Redesigning an antibody Fv against a PepSY-like protein from Mesonia

A phenylalanine on a helix of the target, set among charged and polar neighbours, was the landmark of this site, and both chains of the starting antibody Fv leaned against it. The target was a putative beta-lactamase-inhibitor-like, PepSY-like domain-containing protein from Mesonia, and the sequence used may be just one domain of it. All structures and binding effects described here came from computation, and none was measured.

Target: MMRKWIILGILTLSAVLVGQAQENLDKLPTKALEIVKVNYAGHEIDKVNADPNSGEDSYQVKFKNGTKIDFNEKGEPTQISGEEKVPYDLIPEKMKFFLENRYQDDYVTDWKMDDDGHQIEMKSGAELVFDSDGNFLRNKDL

Starting Fv: VH: EVKLEESGGGLVQPGGSLKLSCAASGFTVSDYAMSWVRQTPDKRLELVAATFRDGDNTYYPDSVKGRFTISRDRAKNTLYLQMSSLKSEDTAMYYCTRGNPEGPLMFEYWGQGTLVTVSA VL: DIVMTQSQKFMSTSVGDRVTVTCKASQNIEDYLAWYQQKPGQSPKGLIYSATNRFSGVPDRFIGSGSGTDFTLTISNVQSGDLAEYFCQQTFQPPVTFGAGTKLELK

Co-folded model of the target and the binder:
């Protein structure tokens, strides 16, 4: 089910940047578009891919800094990857507490999330697993 | 040479507000996790607010979430605690604390404290 | 919430003795434990972080040990200045919680 979005608002914000990426932004679910606008304000979009028939990886936004966000059909994030810090506002509170308390000189660059929990990779290369409530389960790098 | 000096405590009615200050010297306040810990009259300790080293992330327990706000002024090298909607159970000595680099919520240094009394 | 239990509220000792203060966590907290000292009329002071590491300037006679659920603070060769209240604290997960304290007194 394709969702059409009013392009006028997007064109006023992004018209200078990329016509192709602007065209595909209106294909994003409302939830996904809000995340991009709120949490990635000021980041330049490189590409927006939409395949609403693929299910879990229905949408992808790629930024020019190399960051990629995958969204499911509902517009919920399923993966974030790249070299840049994942914005703290996206990270569940219990996970933020754990990371700031134990990995304070580090930051999240990769994050896979689903109904079962979270898997993250830190800039240092540490790979951490959390349950769906944000409780720490294990460090894979043992 | 690390010194933390709290101020701004006092007597306030329930529902009132106070802003606590903590002047820091001997270090740059933005280089460390900074926290407020309170000690109630029965001597129990509770962490009520923390701001982590880069300042993007804060922590509050449920007992004060939405009522207390931690902040810092880097130019003045000062930590703040804005308290609102105060309750009698908020009566305590409030300490400014600095965390250890390896354990940001393991408090190496404590100020002398400032007393907050909330009475009906 | 993780409950930190210091089962002895008071402990009697003499100068020169060796005393052990205990702290038990209600679940595994690995080594995410700190110890604090509070002398009468003073603010708390950091003693031990990460279960076993002394903060800068803490005398060698303060020895933290343990991991998981059972932790101890051992004070060897007790000095009169060590007569204080001692608190443990976990930082493993929110909410951060403290023990109720153990007061070390002269016999």
């Amino acid at each position: 089910m394709m969702r059409k979005w009013i392009i006028l608002g997007i064109l006023t914000l992004s018209a200078v940047l990329v016509g192709q990426a602007q065209e595909n932004l209106d294909k994003l679910p409302t939830k996904a578009l809000e995340i991009v606008k709120v949490n990635y304000a000021g980041h330049e979009i490189d590409k927006v891919n939409a395949d609403p028939n693929s299910g879990e990886d229905s949408y992808q936004v790629k930024f020019k800094n190399g960051t990629k966000i995958d969204f499911n059909e509902k517009g919920e994030p399923t993966q974030i990857s790249g070299e840049e810090k994942v914005p703290y506002d996206l990270i569940p509170e219990k996970m933020k507490f754990f990371l700031e308390n134990r990995y304070q000189d580090d930051y999240v660059t990769d994050w896979k999330m689903d109904d079962d929990g979270h898997q993250i990779e830190m800039k240092s290369g540490a790979e951490l697993v959390f349950d769906s409530d944000g409780n720490f389960l294990r460090n894979k790098d043992l | 040479e690390v010194k933390l000096e709290e101020s701004g405590g006092g007597l306030v009615q329930p529902g009132g507000s106070l802003k606590l200050s903590c002047a820091a010297s001997g270090f740059t306040v933005s280089d460390y996790a900074m926290s407020w810990v309170r000690q109630t009259p029965d001597k129990r300790l509770e962490l009520v607010a923390a701001t982590f080293r880069d300042g993007d992330n804060t922590y509050y327990p449920d007992s004060v979430k939405g009522r207390f706000t931690i902040s810092r002024d880097r130019a003045k090298n000062t930590l703040y605690l804005q308290m609102s909607s105060l309750k009698s159970e908020d009566t305590a000595m409030y300490y400014c604390t600095r965390g250890n680099p390896e354990g940001p919520l393991m408090f190496e240094y404590w100020g002398q404290g400032t007393l907050v009394t909330v009475s009906a | 919430d993780i409950v930190m239990t210091q089962s002895q509220k008071f402990m009697s000792t003499s100068v020169g003795d060796r005393v052990t203060v205990t702290c038990k966590a209600s679940q595994n907290i690995e080594d995410y434990l700190a110890w604090y000292q509070q002398k009468p009329g003073q603010s708390p002071k950091g003693l031990i972080y990460s279960a076993t590491n002394r903060f800068s300037g803490v005398p060698d006679r303060f020895i933290g040990s343990g991991s998981g659920t059972d932790f101890t603070l051992t004070i060897s060769n007790v000095q009169s200045g060590d007569l204080a209240e001692y608190f443990c604290q976990q930082t493993f997960q929110p909410p951060v919680t403290f023990g109720a304290g153990t007061k070390l007194e002269l016999k």

Numbering runs sequentially along each chain, not by an antibody scheme. Binder residues carry a VH or VL prefix, and residues without one belong to the target.

That phenylalanine, F97, was met by VH Y59, VH L105, VL P94 and VL V96. Further along the helix, VH F52 and VH N57 lay against E100, the backbone of VL T91 hydrogen-bonded to N101, and VL Y32 and VL F92 flanked R102. Around the edge, VH R53 formed a salt bridge with D105, VH K65 with E93, and VH D54 and VH D56 with K85. Each candidate was built on, and compared with, the best design up to that point, called the parent sequence.

1. For the VH D56->G candidate, the computed verdict was an equivalent binder. The CDR-H2 aspartate had paired with K85, whereas glycine only grazed Y88 and E100. VH D54 lost its hold on K85 too, and VH N57 traded its packing against E100 for a backbone hydrogen bond. The ion pairs with K85 were probably worth little, as is common where water competes for the charges. The parent sequence was kept.

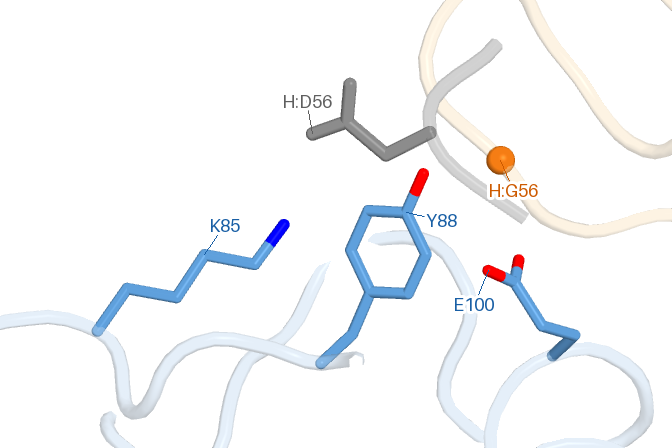
VH D56->G with target K85, Y88 and E100, showing the old side chain in gray, the new one in orange and target residues in blue. Only one of the repeated predictions is pictured each time, with dashes for its possible hydrogen bonds; the text goes by what most predictions agree on, which may be fewer bonds.

2. The VH F52->R candidate was predicted to bind far less tightly than the parent sequence. The CDR-H2 phenylalanine had rested against E100, and an arginine might seem a natural partner for that glutamate. However, the complex could no longer be placed reliably, so there were no new contacts to interpret. Perhaps a flat, nonpolar ring seated the loop against the helix in a way that a flexible cation could not. The change was dropped.

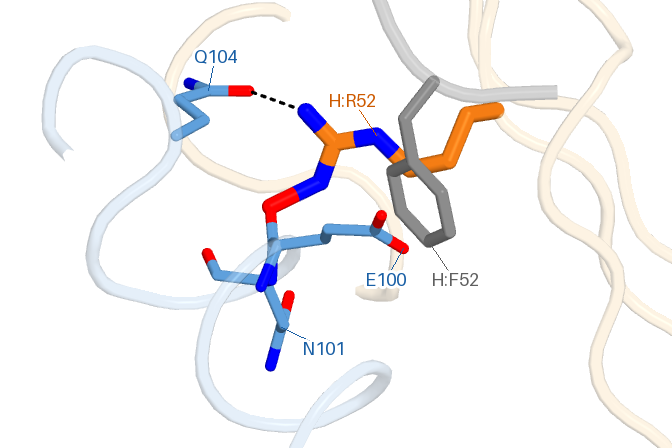
VH F52->R with target E100, N101 and Q104.

3. Swapped into the parent sequence, VH G103->S/L105->M boosted predicted binding. In CDR-H3, the glycine had made no lasting contact, and the serine only brushed N101. The leucine had touched F97 alone, while methionine kept that contact, packed against N101 and hydrogen-bonded to it through the backbone. VH F52 also reached F97, although VH D54 let go of K85. Closer coverage of the helix plausibly explained the gain, but neither change could be credited separately. Both were carried forward.

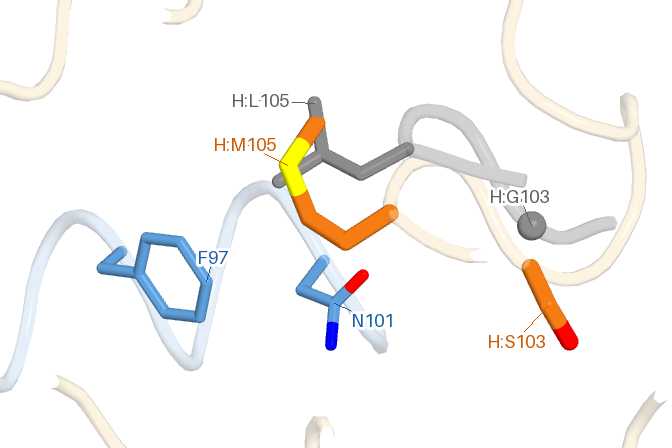
VH G103->S/L105->M with target F97 and N101.

4. In the calculations, VH D54->S appeared to be neutral. This CDR-H2 aspartate no longer had a steady partner, and serine gave it a hydrogen bond to E100. Replacing an acid with a donor beside a glutamate was reasonable chemistry, but the new bond may have done little more than replace one to water. The aspartate stayed.

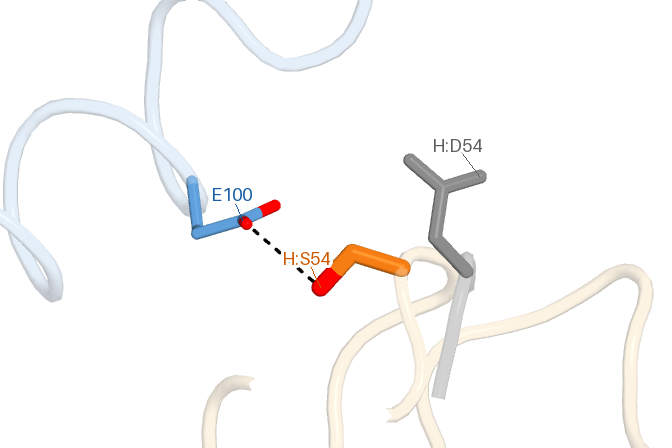
VH D54->S with target E100.

5. With VL T91->D, the binder likely ranked above the parent sequence in predicted binding. The CDR-L3 threonine had held N101 only through its backbone. Aspartate kept that bond, added a side-chain hydrogen bond to N101 and formed a salt bridge with R102. The arginine changed partners, giving up its polar contacts with VL E30, VL Y32 and VL F92 and gaining one with VH S103. Meanwhile VL Y32 settled against F98, and VH F52 against N101. A short carboxylate seemed well suited to serving an adjacent amide and guanidinium at once. This candidate became the parent sequence.

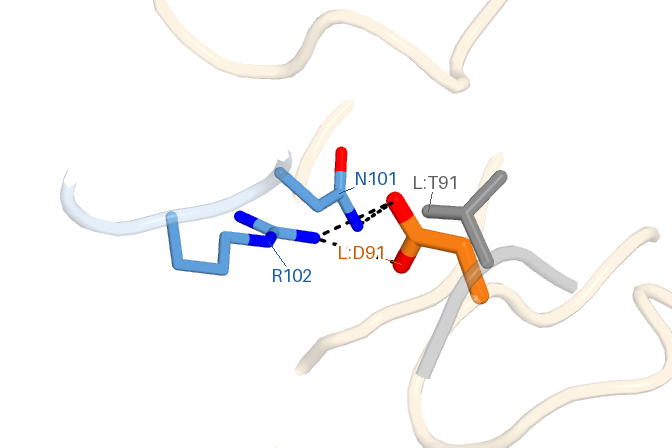
VL T91->D with target N101 and R102.

6. The affinity of the VL P94->A candidate was estimated to be close to that of the parent sequence. The CDR-L3 proline had touched both K94 and F97, and alanine retained only F97. R102 left VL D91 and VH S103 for hydrogen bonds with VL Y32 and the VL F92 backbone, while VL Y32 came away from F98. A methyl group apparently covered F97 well enough, and the arginine seemed to have more than one acceptable arrangement. Proline was retained.

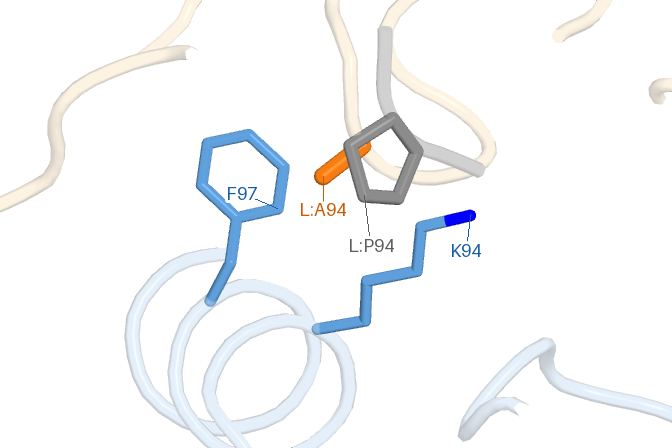
VL P94->A with target K94 and F97.

7. The VH N57->G candidate came out of the modelling as an equivalent binder. The CDR-H2 asparagine had lain against E100, and glycine made no persistent contact. Nothing else was gained or lost, which suggested that this side chain contributed little despite sitting at the interface. The parent sequence stood.

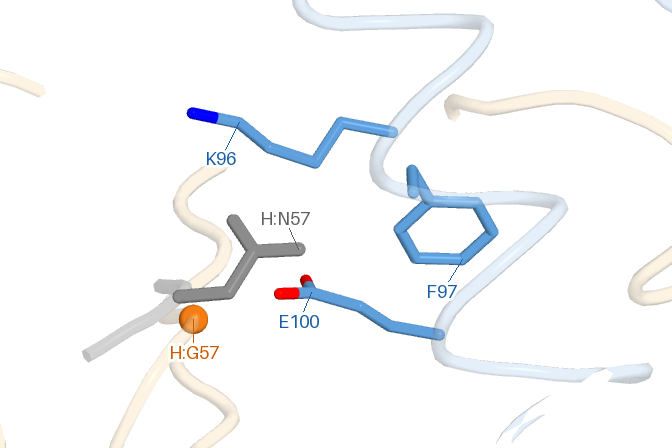
VH N57->G with target K96, F97 and E100.

8. The complex with the VL D91->N candidate was predicted to be less tight than that of the parent sequence. Asparagine preserved the hydrogen bonding to N101 but could not form the salt bridge with R102. VL F92 gained packing against the arginine, while VH S103 lost R102, VL Y32 lost F98 and VL Q93 lost its packing against N135. Since the amide and the acid are nearly the same shape, the comparison pointed to negative charge as the useful property here. Aspartate was kept.

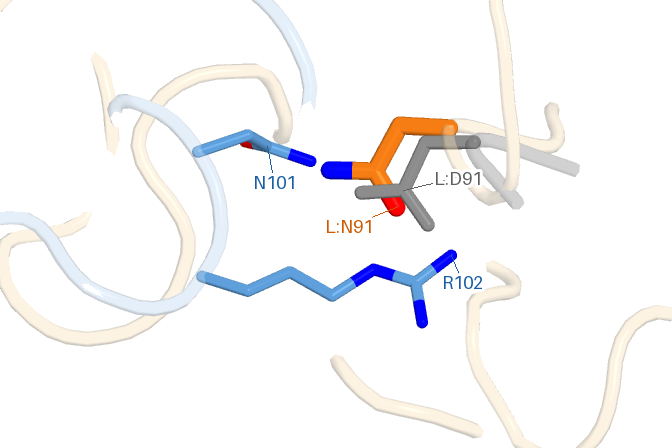
VL D91->N with target N101 and R102.

9. Introducing VH M105->I did not appreciably alter predicted binding. Isoleucine reproduced the packing of methionine against F97 and N101, along with the backbone hydrogen bond to N101. Neither the sulfur nor an unbranched chain therefore seemed essential. Because leucine had been seen only alongside VH G103, the source of the gain in candidate 3 remained open. Methionine stayed in place.

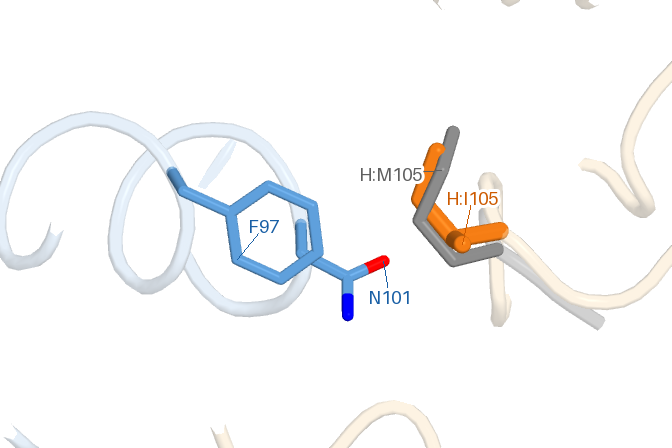
VH M105->I with target F97 and N101.

10. By the calculations, VL Q93->N appeared to boost binding. The CDR-L3 glutamine had reached a target loop beside the helix, packing against N135 and hydrogen-bonding to the backbone of F136. Asparagine did the same and also packed against F136, although VL D91 lost its backbone bond to N101. With one methylene fewer, the amide probably fitted the loop more snugly and had less flexibility to give up on binding. The change was carried forward.

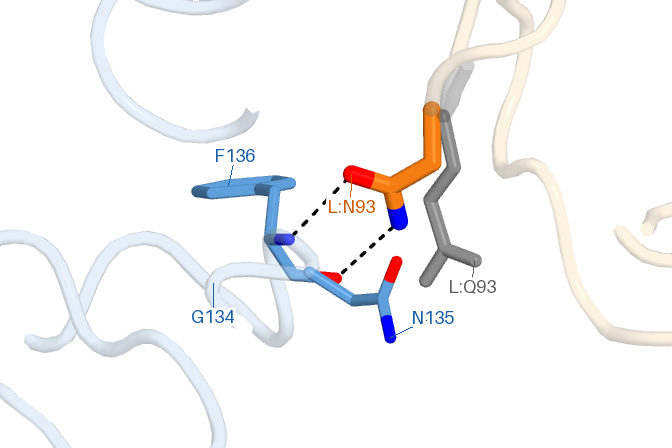
VL Q93->N with target G134, N135 and F136.

11. With VL P94->G, predicted binding likely fell below that of the parent sequence. Glycine made a backbone hydrogen bond to K94 but gave up the packing of proline against K94 and F97, and VL Y32 slipped off F98. Alanine had been tolerated while still touching F97, so the loss of that nonpolar contact was a plausible cause, perhaps compounded by a looser CDR-L3 backbone. The change was discarded.

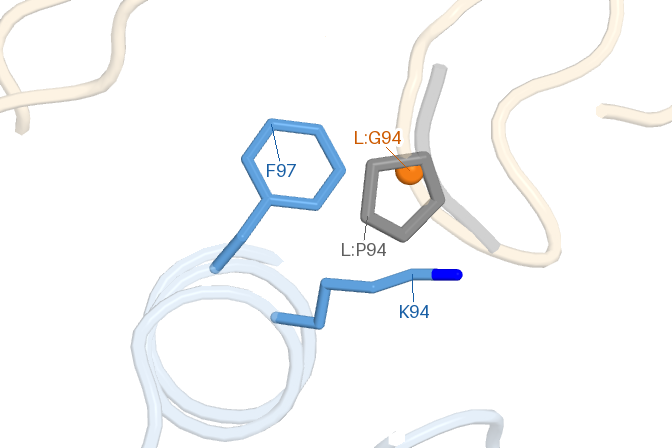
VL P94->G with target K94 and F97.

12. The affinity of the VL Y32->E/P94->L candidate was estimated to be lower than that of the parent sequence. The CDR-L1 tyrosine had spanned F98 and R102, whereas glutamate lost F98 and formed a salt bridge with R102. The arginine also paired with VL E30 and left VL D91 and VH S103. Leucine kept the contacts of proline with K94 and F97 and extended to E93. This candidate alone could not show which change was costly, and neither was kept.

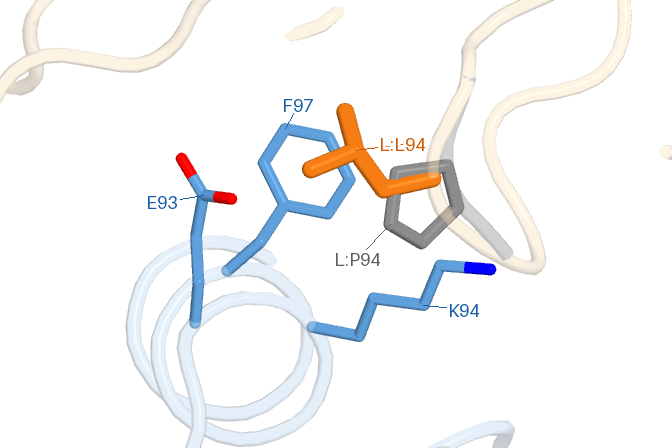
The VL P94->L change with target E93, K94 and F97.

13. For VL Y32->E on its own, the computed verdict was an equivalent binder. The same rearrangement occurred, with F98 released and R102 pairing with VL E32 and VL E30 instead of VL D91. The new ion pairs apparently made up for what was lost. This implicated VL P94->L in the previous decline, at least in combination with the glutamate. Leucine had lost no contacts, so excess bulk or the loss of proline's rigidity could only be conjectured. The parent sequence was unchanged.

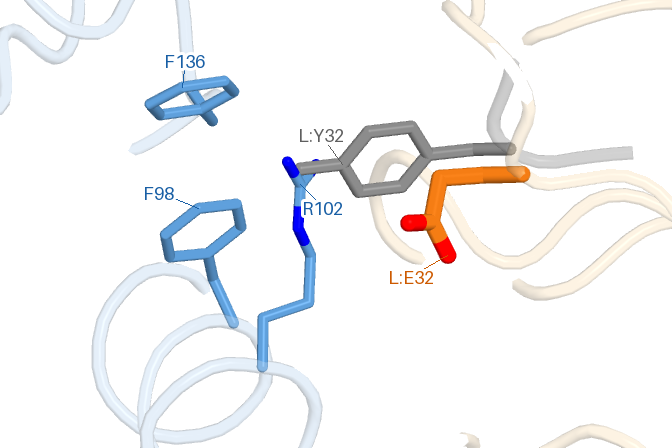
VL Y32->E with target F98, R102 and F136.

14. The VL N93->G candidate was predicted to bind less tightly than the parent sequence. Glycine merely skimmed F97, and the packing against N135 and F136 vanished along with the hydrogen bond to the F136 backbone. A new contact from VH N57 to Y88 and a restored backbone bond from VL D91 to N101 did not compensate. Together with the glutamine comparison, this suggested that a short amide gripping the target loop was a useful anchor. Asparagine was retained.

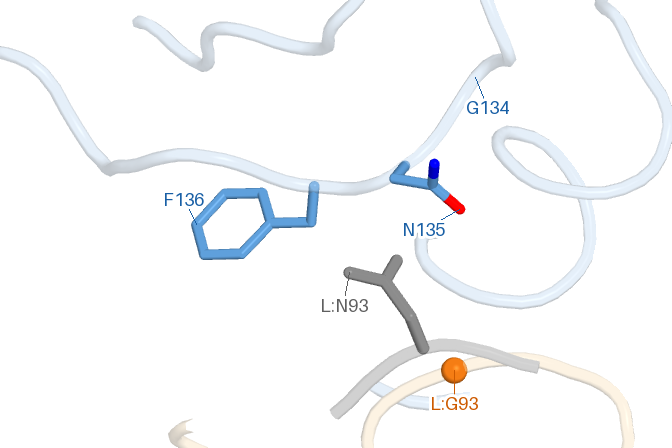
VL N93->G with target G134, N135 and F136.

15. Placed in the parent sequence, VH M105->E/VL F92->Y impaired predicted binding. Both new residues kept the old contacts, glutamate with F97 and N101 and tyrosine with F136. Elsewhere VH F52 lost N101 and VL Y32 lost F98, against gains at E93, K94 and N101. Holding a carboxylate against the F97 ring could have carried a desolvation cost, but the added tyrosine hydroxyl could also have been responsible, and the two were not separated. Both were dropped.

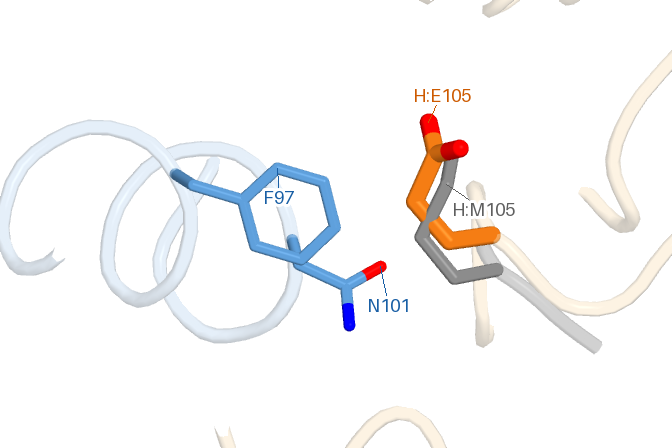
The VH M105->E change with target F97 and N101.

16. In the modelling, VL F92->M appeared to be neutral. Methionine took over the packing of this CDR-L3 phenylalanine against F136. VH N57 picked up Y88 and VL D91 regained its backbone bond to N101, while VH S103 lost R102. An aromatic ring was seemingly not required beside F136, though this did not settle whether tyrosine had been harmful. Phenylalanine stayed.

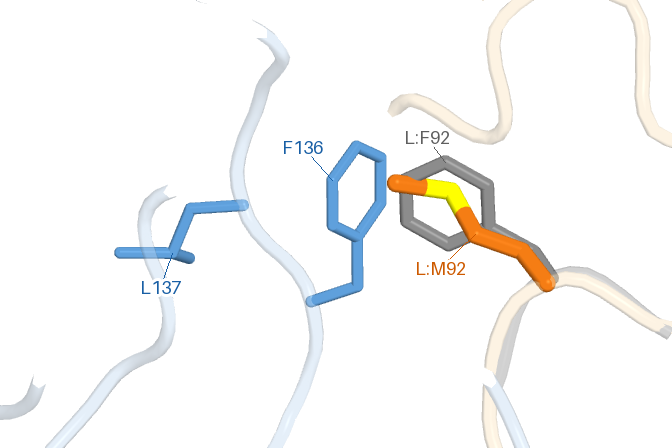
VL F92->M with target F136 and L137.

The best design overall was candidate 10, which carried VH G103->S/L105->M and VL T91->D/Q93->N. Its predicted binding was far better than that of the starting Fv, and its interface was modelled with confidence.

Final Fv: VH: EVKLEESGGGLVQPGGSLKLSCAASGFTVSDYAMSWVRQTPDKRLELVAATFRDGDNTYYPDSVKGRFTISRDRAKNTLYLQMSSLKSEDTAMYYCTRGNPESPMMFEYWGQGTLVTVSA VL: DIVMTQSQKFMSTSVGDRVTVTCKASQNIEDYLAWYQQKPGQSPKGLIYSATNRFSGVPDRFIGSGSGTDFTLTISNVQSGDLAEYFCQQDFNPPVTFGAGTKLELK

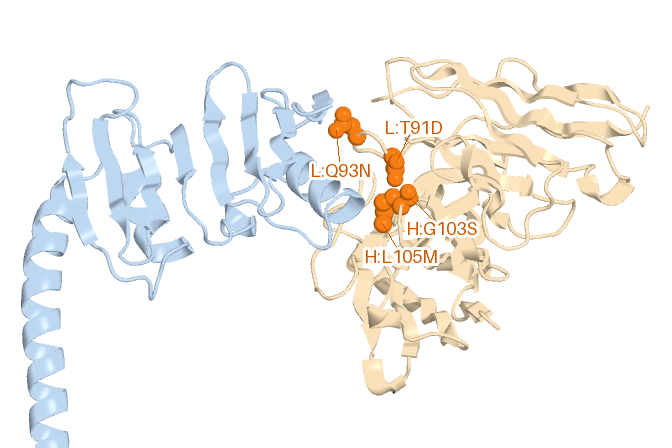
The whole final complex, with the target in pale blue, the binder in pale orange and the side chains that differ from the start as orange spheres.

The predictions favored a binder that covered F97 with nonpolar side chains and answered N101 and R102 with polar ones. Around F97, that meant phenylalanine at VH 52, methionine or isoleucine at VH 105 (alongside serine at VH 103), and proline or alanine at VL 94. VH Y59 and VL V96 completed this patch but were never varied. N101 and R102 were best served by aspartate at VL 91, with either tyrosine or glutamate at VL 32. The N135 and F136 loop favored asparagine at VL 93 and accepted phenylalanine or methionine at VL 92. Single changes at VH 54, 56 and 57 made little difference.

The predictions argued most strongly against arginine at VH 52, and also against asparagine at VL 91 and glycine at VL 93 or VL 94. Leucine at VL 94 was suspect, as was glutamate at VH 105 combined with tyrosine at VL 92.